# Side-Chain Replacements in a Nanobody Against a Clostridial Nucleotidyltransferase

A single phenylalanine, set in a loop, stands out among the aliphatic and polar residues of the site considered here. The target is a nucleotidyltransferase family protein from Clostridiaceae, possibly one domain of it, and the binder is a nanobody.

Target sequence: MQLINQLKEKRNEIHRIAKLYGVVKLCLFGSVVREEDNENSDVDFLVEFEEGRTLFDLIRLKQDLESLLNKPVDVVTEKSLHPLLREKIEIEAVQI

Starting nanobody: EVQLVESGGGLVQAGGSLRLSCVASGITIKGHTLAWYRQPPGNERDWVATIISKRGYYADSVKGRFTVSRDNAKNTLYLQMNSLEPEDTATYYCWDADVEIWGQGTLVTVSS

Folding the sequences together gives this model.
Amino acid sequence: MQLINQLKEKRNEIHRIAKLYGVVKLCLFGSVVREEDNENSDVDFLVEFEEGRTLFDLIRLKQDLESLLNKPVDVVTEKSLHPLLREKIEIEAVQI
Amino acid sequence: EVQLVESGGGLVQAGGSLRLSCVASGITIKGHTLAWYRQPPGNERDWVATIISKRGYYADSVKGRFTVSRDNAKNTLYLQMNSLEPEDTATYYCWDADVEIWGQGTLVTVSS
Repeated sequence: MQLINQLKEKRNEIHRIAKLYGVVKLCLFGSVVREEDNENSDVDFLVEFEEGRTLFDLIRLKQDLESLLNKPVDVVTEKSLHPLLREKIEIEAVQI
Repeated sequence: EVQLVESGGGLVQAGGSLRLSCVASGITIKGHTLAWYRQPPGNERDWVATIISKRGYYADSVKGRFTVSRDNAKNTLYLQMNSLEPEDTATYYCWDADVEIWGQGTLVTVSS
């Protein structure tokens, strides 16, 4: 079973965890979306947090998603990306 | 104290190579989004490359010539610059997007 399909099967749990930490937009990007992933690949999430969230929310979100998925997870916010890079990532990003 | 310290800049002839290093202290860079920017003399700071996890993203002007990488055990970000051109002359800065800090910069001069 491809990793993208495993993530879709866990969609409800992923969203429950994301809402706990104030995520208002949750997308996948990177090798998983391009179907170029392998057993060593991270799962890359592009997120937008509601106002008032801090680095602690990002760290805890990453930890809980890693526990759920049993794989390394990267959590990236739009504001952490240069506009040209953000544009490239948003083109491939898939909302989950 | 949290610091990013760049090194490896210098004078190099066109066609040459340099490797820049950015050593972090006071923080651990594992899991952070890191980037290189450059500021040519008299110009604005331009984006060069970003690394997310192990994956590098590049400005069009440097794609195929520059490689960004990291060594989490050494708490260090690298920029390998090949096939240097005079237009690559700039002060190069590292940037940690997660904690929003800049390094002090390292000057690269490429002579024709």

Every structure and binding effect described here is a computed prediction, and none has been measured. Residues are numbered sequentially along each chain, without an antibody numbering scheme. Each mutant is built on, and compared with, the current lead, meaning the best design so far. At first this is the starting nanobody, which the model cannot place on the target with confidence.

## Arg55 to Lys

Replacing Arg55 with Lys in the nanobody's CDR2 is predicted to be tolerated, with no real gain or loss. The positive charge remains, and neither version has a reliable position on the target. The lead is unchanged.

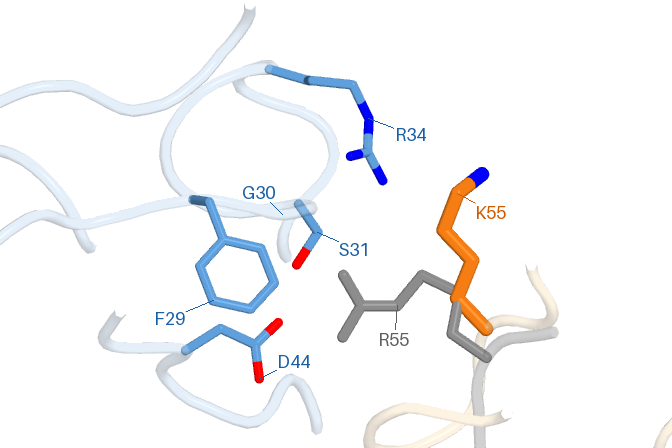
Arg55 to Lys near target Phe29, Arg34 and Asp44, with the old side chain gray, the new one orange and target residues blue. In every panel, a dashed line is a polar contact in that particular model; a bond that most other predictions lack is treated as absent in the text.

## Arg55 to Asn

With Asn in place of Arg55, the nanobody is about as likely to bind, by the model. Removing the charge leaves the binding mode uncertain, so charge here does not seem to be what limits the starting design, which stays the lead.

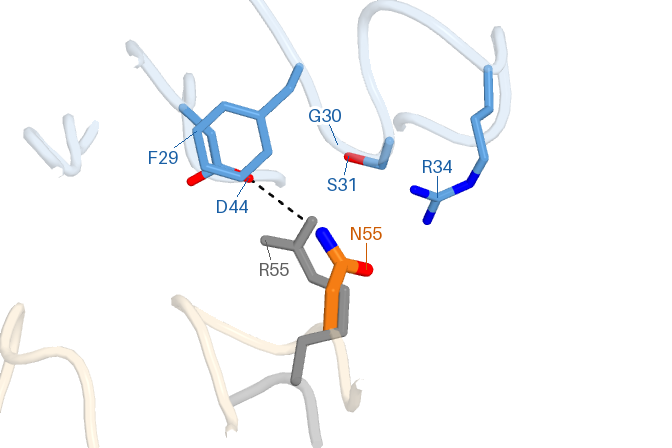
Arg55 to Asn, shown with target Phe29, Arg34 and Asp44.

## Ala97 to Leu

In CDR3, Ala97 to Leu is predicted to be damaging and is set aside. Leucine adds hydrophobic bulk, but with no dependable complex before or after, contacts cannot explain the loss.

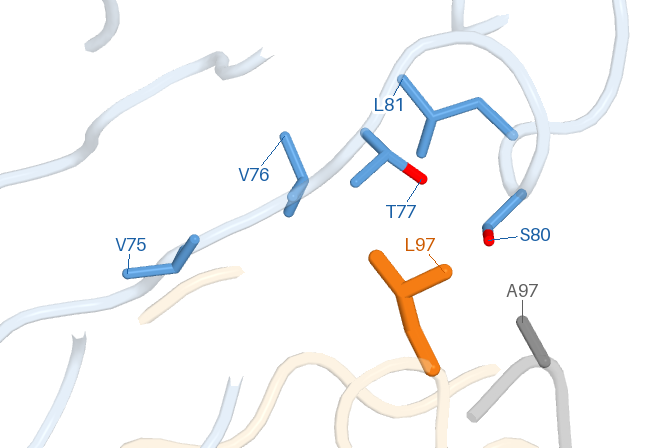
Ala97 to Leu beside target Thr77, Ser80 and Leu81.

## Thr33 to Ile

The CDR1 replacement Thr33 to Ile is predicted to be tolerated. Whereas the threonine could not be placed reliably, the isoleucine rests against target Val76. This pairing of hydrophobic side chains brings no overall advantage, and Thr33 stays.

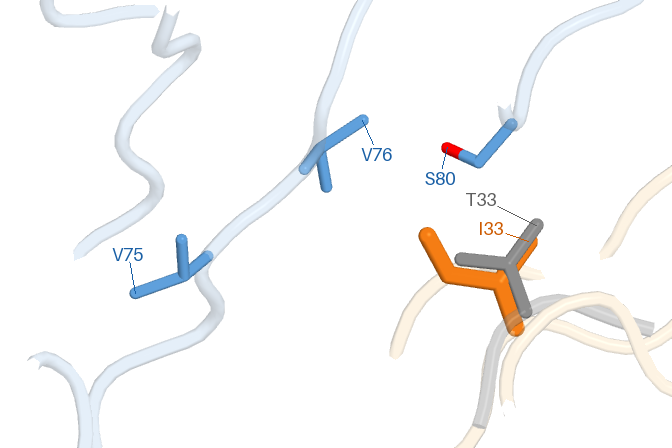
Thr33 to Ile with target Val75, Val76 and Ser80.

## Ser53 to Ile

Changing Ser53 to Ile in CDR2 makes the nanobody less likely to bind, by the model. A branched, nonpolar side chain may suit this loop position poorly, although neither structure is certain enough to show why. The mutant is dropped.

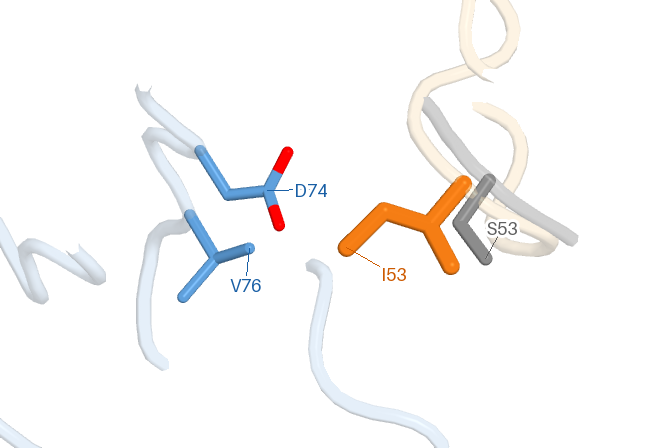
Ser53 to Ile near target Asp74 and Val76, with the old binder laid onto the new pose.

## Thr33 to Asp and Tyr57 to Trp

Together, Thr33 to Asp in CDR1 and Tyr57 to Trp in CDR2 are predicted to be damaging. One adds a charge and the other enlarges an aromatic ring. The placement stays unresolved, the loss cannot be assigned to either, and neither is kept.

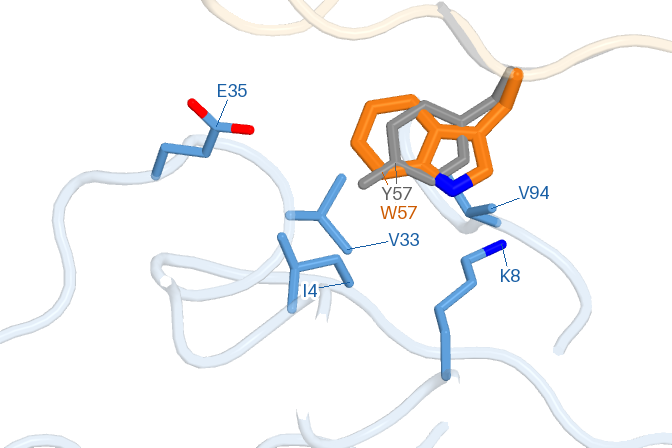
Tyr57 to Trp with target Lys8, Val33 and Glu35, the old binder laid onto the new pose.

## Ser53 to Gly and Tyr58 to Asp

The CDR2 mutant combining Ser53 to Gly with Tyr58 to Asp is more likely to bind, by the model, and becomes the current lead. A defined interface now emerges. Gly53 grazes target Asp42 and Asp74, while the backbone of Asp58 forms a hydrogen bond to target Lys88.

Glycine may let the loop approach more closely, consistent with the poor showing of isoleucine there, and aspartate may suit the neighborhood of a lysine. Their separate contributions are unknown, and both are carried forward.

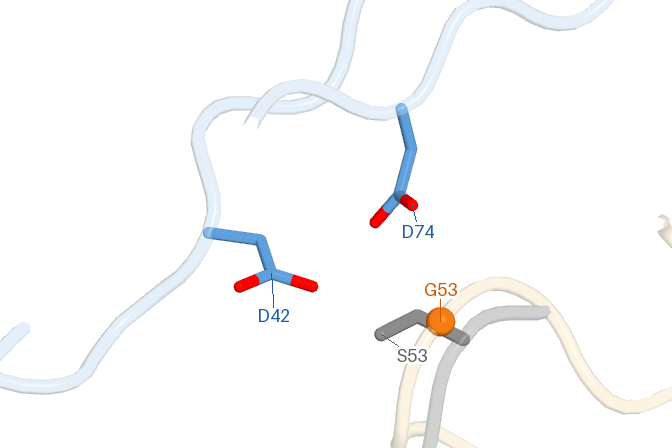
Ser53 to Gly beside target Asp42 and Asp74.

## Tyr57 to Lys

Tyr57 to Lys, in CDR2, is predicted to be severely damaging. In the lead, the tyrosine ring lies against target Leu85; with lysine, the model no longer settles on a complex. A flexible, charged side chain is probably a poor cover for this hydrophobic surface, and Tyr57 is retained.

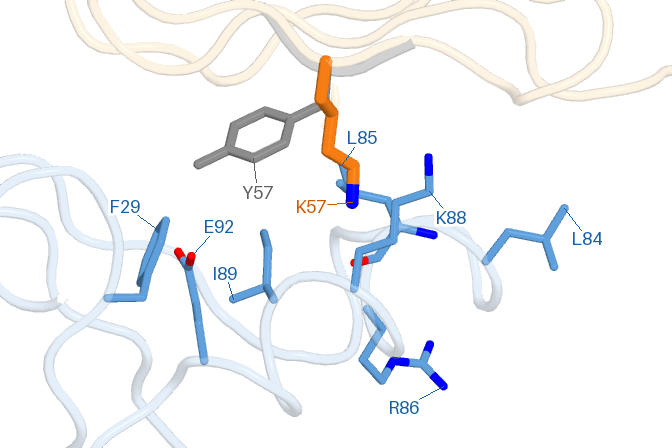
Tyr57 to Lys near target Leu85, Lys88 and Ile89, with the mutant laid onto the earlier design's pose.

## Ala97 to Gly

Ala97 to Gly, in CDR3, is predicted to be highly advantageous, and this mutant takes over as the lead. The alanine presses on target Ser80, whereas the glycine only skims Ser80 and Lys79. Elsewhere, nanobody His32 gains contact with target Leu55, and nanobody Thr33 and Trp95 both meet Ser80. Nanobody Trp47 loses its contact with target Leu84.

The likely reading is that even a methyl group holds the nanobody off Ser80, and removing it lets neighboring residues settle. Added backbone flexibility may also help.

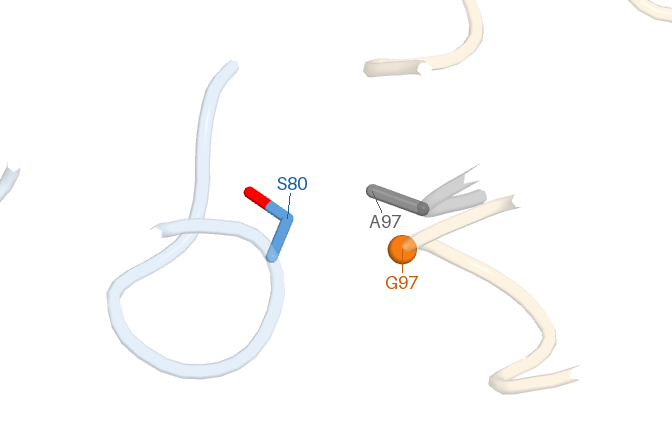
Ala97 to Gly facing target Ser80.

## Ile52 to Gly

When CDR2 Ile52 becomes Gly, the nanobody is far less likely to bind, by the model. The isoleucine nestles against target Phe29, Asp74 and Val76, and without it the placement becomes unreliable. Its branched hydrocarbon appears to anchor the loop on the phenylalanine and valine, so here a side chain seems to be needed. Ile52 stays.

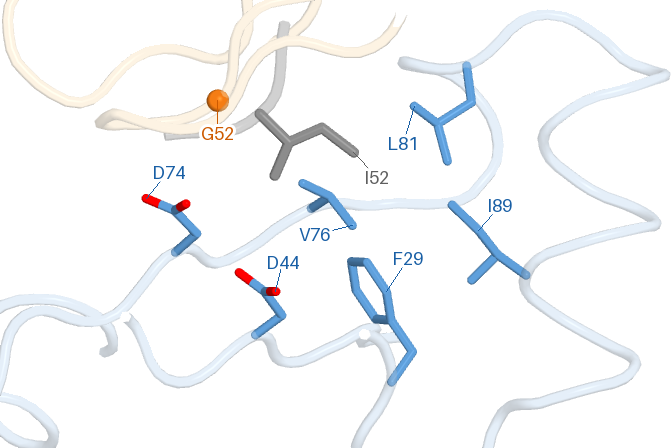
Ile52 to Gly among target Phe29, Asp74 and Val76.

## Ile52 to Lys and Asp58 to Trp

Pairing Ile52 to Lys with Asp58 to Trp, both in CDR2, is predicted to be very damaging. The lead's Ile52 contacts and the light touch of Asp58 on target Lys88 give way to an uncertain binding mode. Losing the isoleucine could suffice, given the glycine result, but this mutant cannot separate the two effects. Both replacements are discarded.

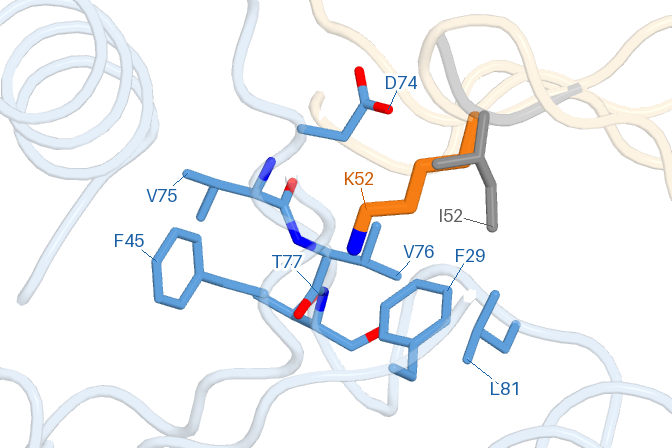
Ile52 to Lys near target Phe29, Asp74 and Val76, with the mutant laid onto the earlier design's pose.

## Gly97 to Leu

Gly97 to Leu leaves the nanobody much less likely to bind, by the model. Leucine bears directly on target Ser80, and the contacts that nanobody His32, Thr33 and Trp95 gained with glycine all disappear. Nanobody Trp47 returns to target Leu84, and nanobody Lys54 forms a hydrogen bond to the backbone of target Asn40, but these do not compensate. The reversal suggests that a side chain at 97 props the partners apart, and glycine is kept.

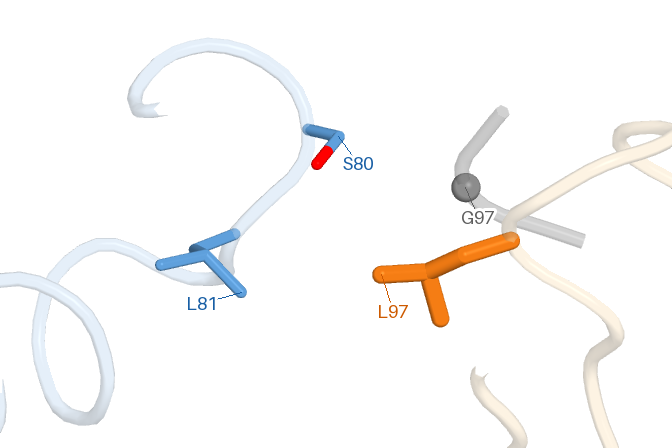
Gly97 to Leu against target Ser80 and Leu81.

## Lys30 to Asp

The CDR1 charge reversal Lys30 to Asp is predicted to be advantageous and gives a new lead. The lysine makes only glancing contact with target Ile59; the aspartate keeps this and also brushes target Lys62. No salt bridge is seen, so the benefit may come from a looser electrostatic effect, with a negative charge replacing a positive one near Lys62.

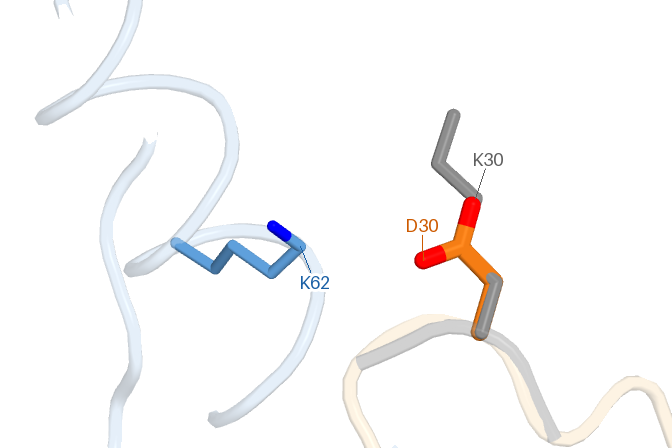
Lys30 to Asp near target Lys62.

## Gly97 to Lys

A large loss follows Gly97 to Lys, which is predicted to be strongly damaging. Glycine lies just within reach of target Lys79 and Ser80, while the lysine mutant cannot be placed with confidence. Repulsion from Lys79 may contribute, but size is the simpler explanation, since neutral leucine is also disfavored. The lead stands.

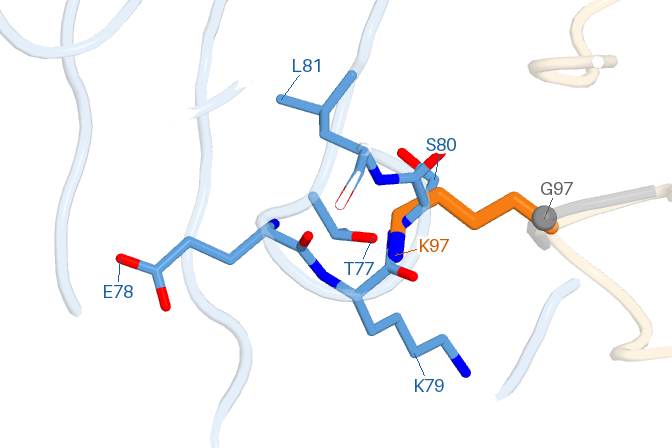
Gly97 to Lys beside target Lys79, Ser80 and Leu81, with the mutant laid onto the earlier design's pose.

## Thr50 to Leu and Gly97 to Gln

With Thr50 to Leu in CDR2 and Gly97 to Gln in CDR3, binding is far less likely, by the model. In the lead, Thr50 sits against target Leu85 and Gly97 lies close to target Ser80; the mutant has no well-defined complex. Glutamine fits the pattern of crowding at 97, but the effect of Leu50 alone remains unknown. Neither is adopted.

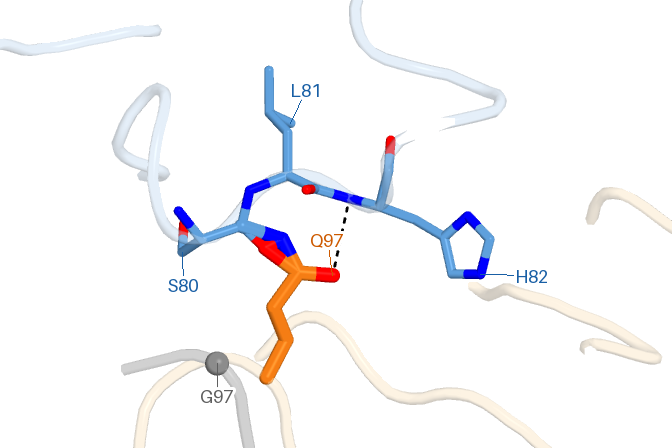
Gly97 to Gln with target Ser80, Leu81 and His82.

## Gly31 to Glu

In CDR1, Gly31 to Glu is predicted to be severely damaging. The glycine lightly contacts target Leu58, Ile59, Lys62 and Val75. Glutamate lies along Lys62 and forms a salt bridge with it, but also comes close to the like charge of target Asp74. That repulsion, along with added bulk in a close approach, plausibly outweighs the ion pair. Gly31 remains.

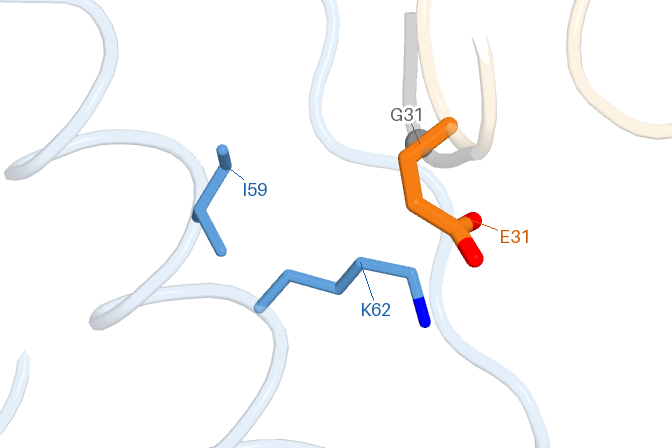
Gly31 to Glu next to target Ile59 and Lys62.

## Arg55 to Trp

The CDR2 mutant Arg55 to Trp is much less likely to bind, by the model, and is not taken forward. Arg55 sits near target Arg34, an apparently unfavorable pairing, yet tryptophan leaves the complex undefined. The contacts do not explain this. The large ring may fit poorly, as the smaller Lys and Asn were tolerated, though only in the starting design.

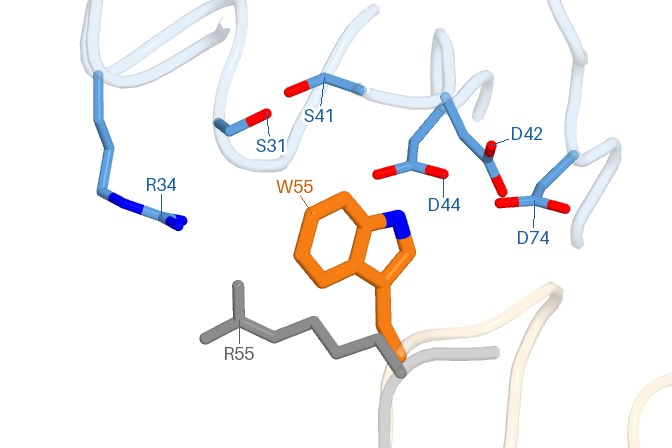
Arg55 to Trp near target Arg34, Asp42 and Asp44, with the mutant laid onto the earlier design's pose.

## The Resulting Design and Its Interface

The best design overall carries Lys30 to Asp, Ser53 to Gly, Tyr58 to Asp and Ala97 to Gly. It is far more likely to bind than the starting nanobody, by the model, and its interface is predicted with confidence.

Final nanobody: EVQLVESGGGLVQAGGSLRLSCVASGITIDGHTLAWYRQPPGNERDWVATIIGKRGYDADSVKGRFTVSRDNAKNTLYLQMNSLEPEDTATYYCWDGDVEIWGQGTLVTVSS

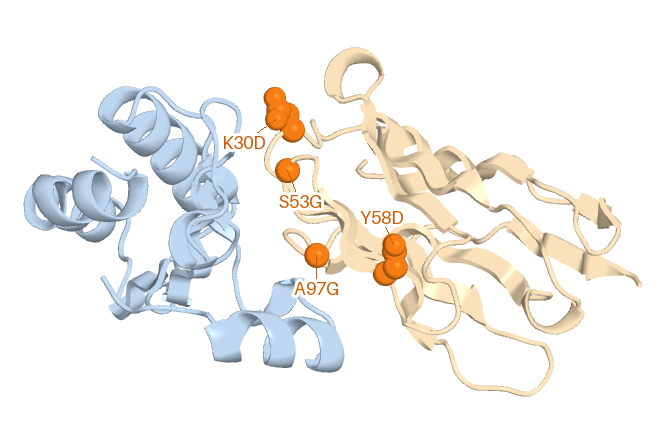
The final complex, with the target pale blue, the binder pale orange and side chains that differ from the start as orange spheres.

The predictions favor a binder that covers the target's hydrophobic patches. Nanobody Ile52 supplies a branched aliphatic group for target Phe29 and Val76, and Tyr57 an aromatic ring for target Leu85, assisted by Thr50 and framework Trp47. Nanobody Tyr37 and Trp47 meet target His82, His32 and Val99 meet target Leu55, Thr33 rests on target Ser80, and Glu100 forms a salt bridge with target Lys79. Of these anchors, only Ile52 and Tyr57 are replaced singly within a defined interface, so the others are less firmly supported.

Around the anchors, the predictions favor clearance: glycine at nanobody 97 opposite target Ser80, glycine at 31, and Gly53 as part of a pair with Asp58. Negative charge is favored at nanobody 30, near target Lys62, but not at 31, where target Asp74 is also close. By the model, a binder should avoid any added bulk at 97, tryptophan at 55, the loss of the hydrophobic side chain at 52, and lysine in place of the ring at 57.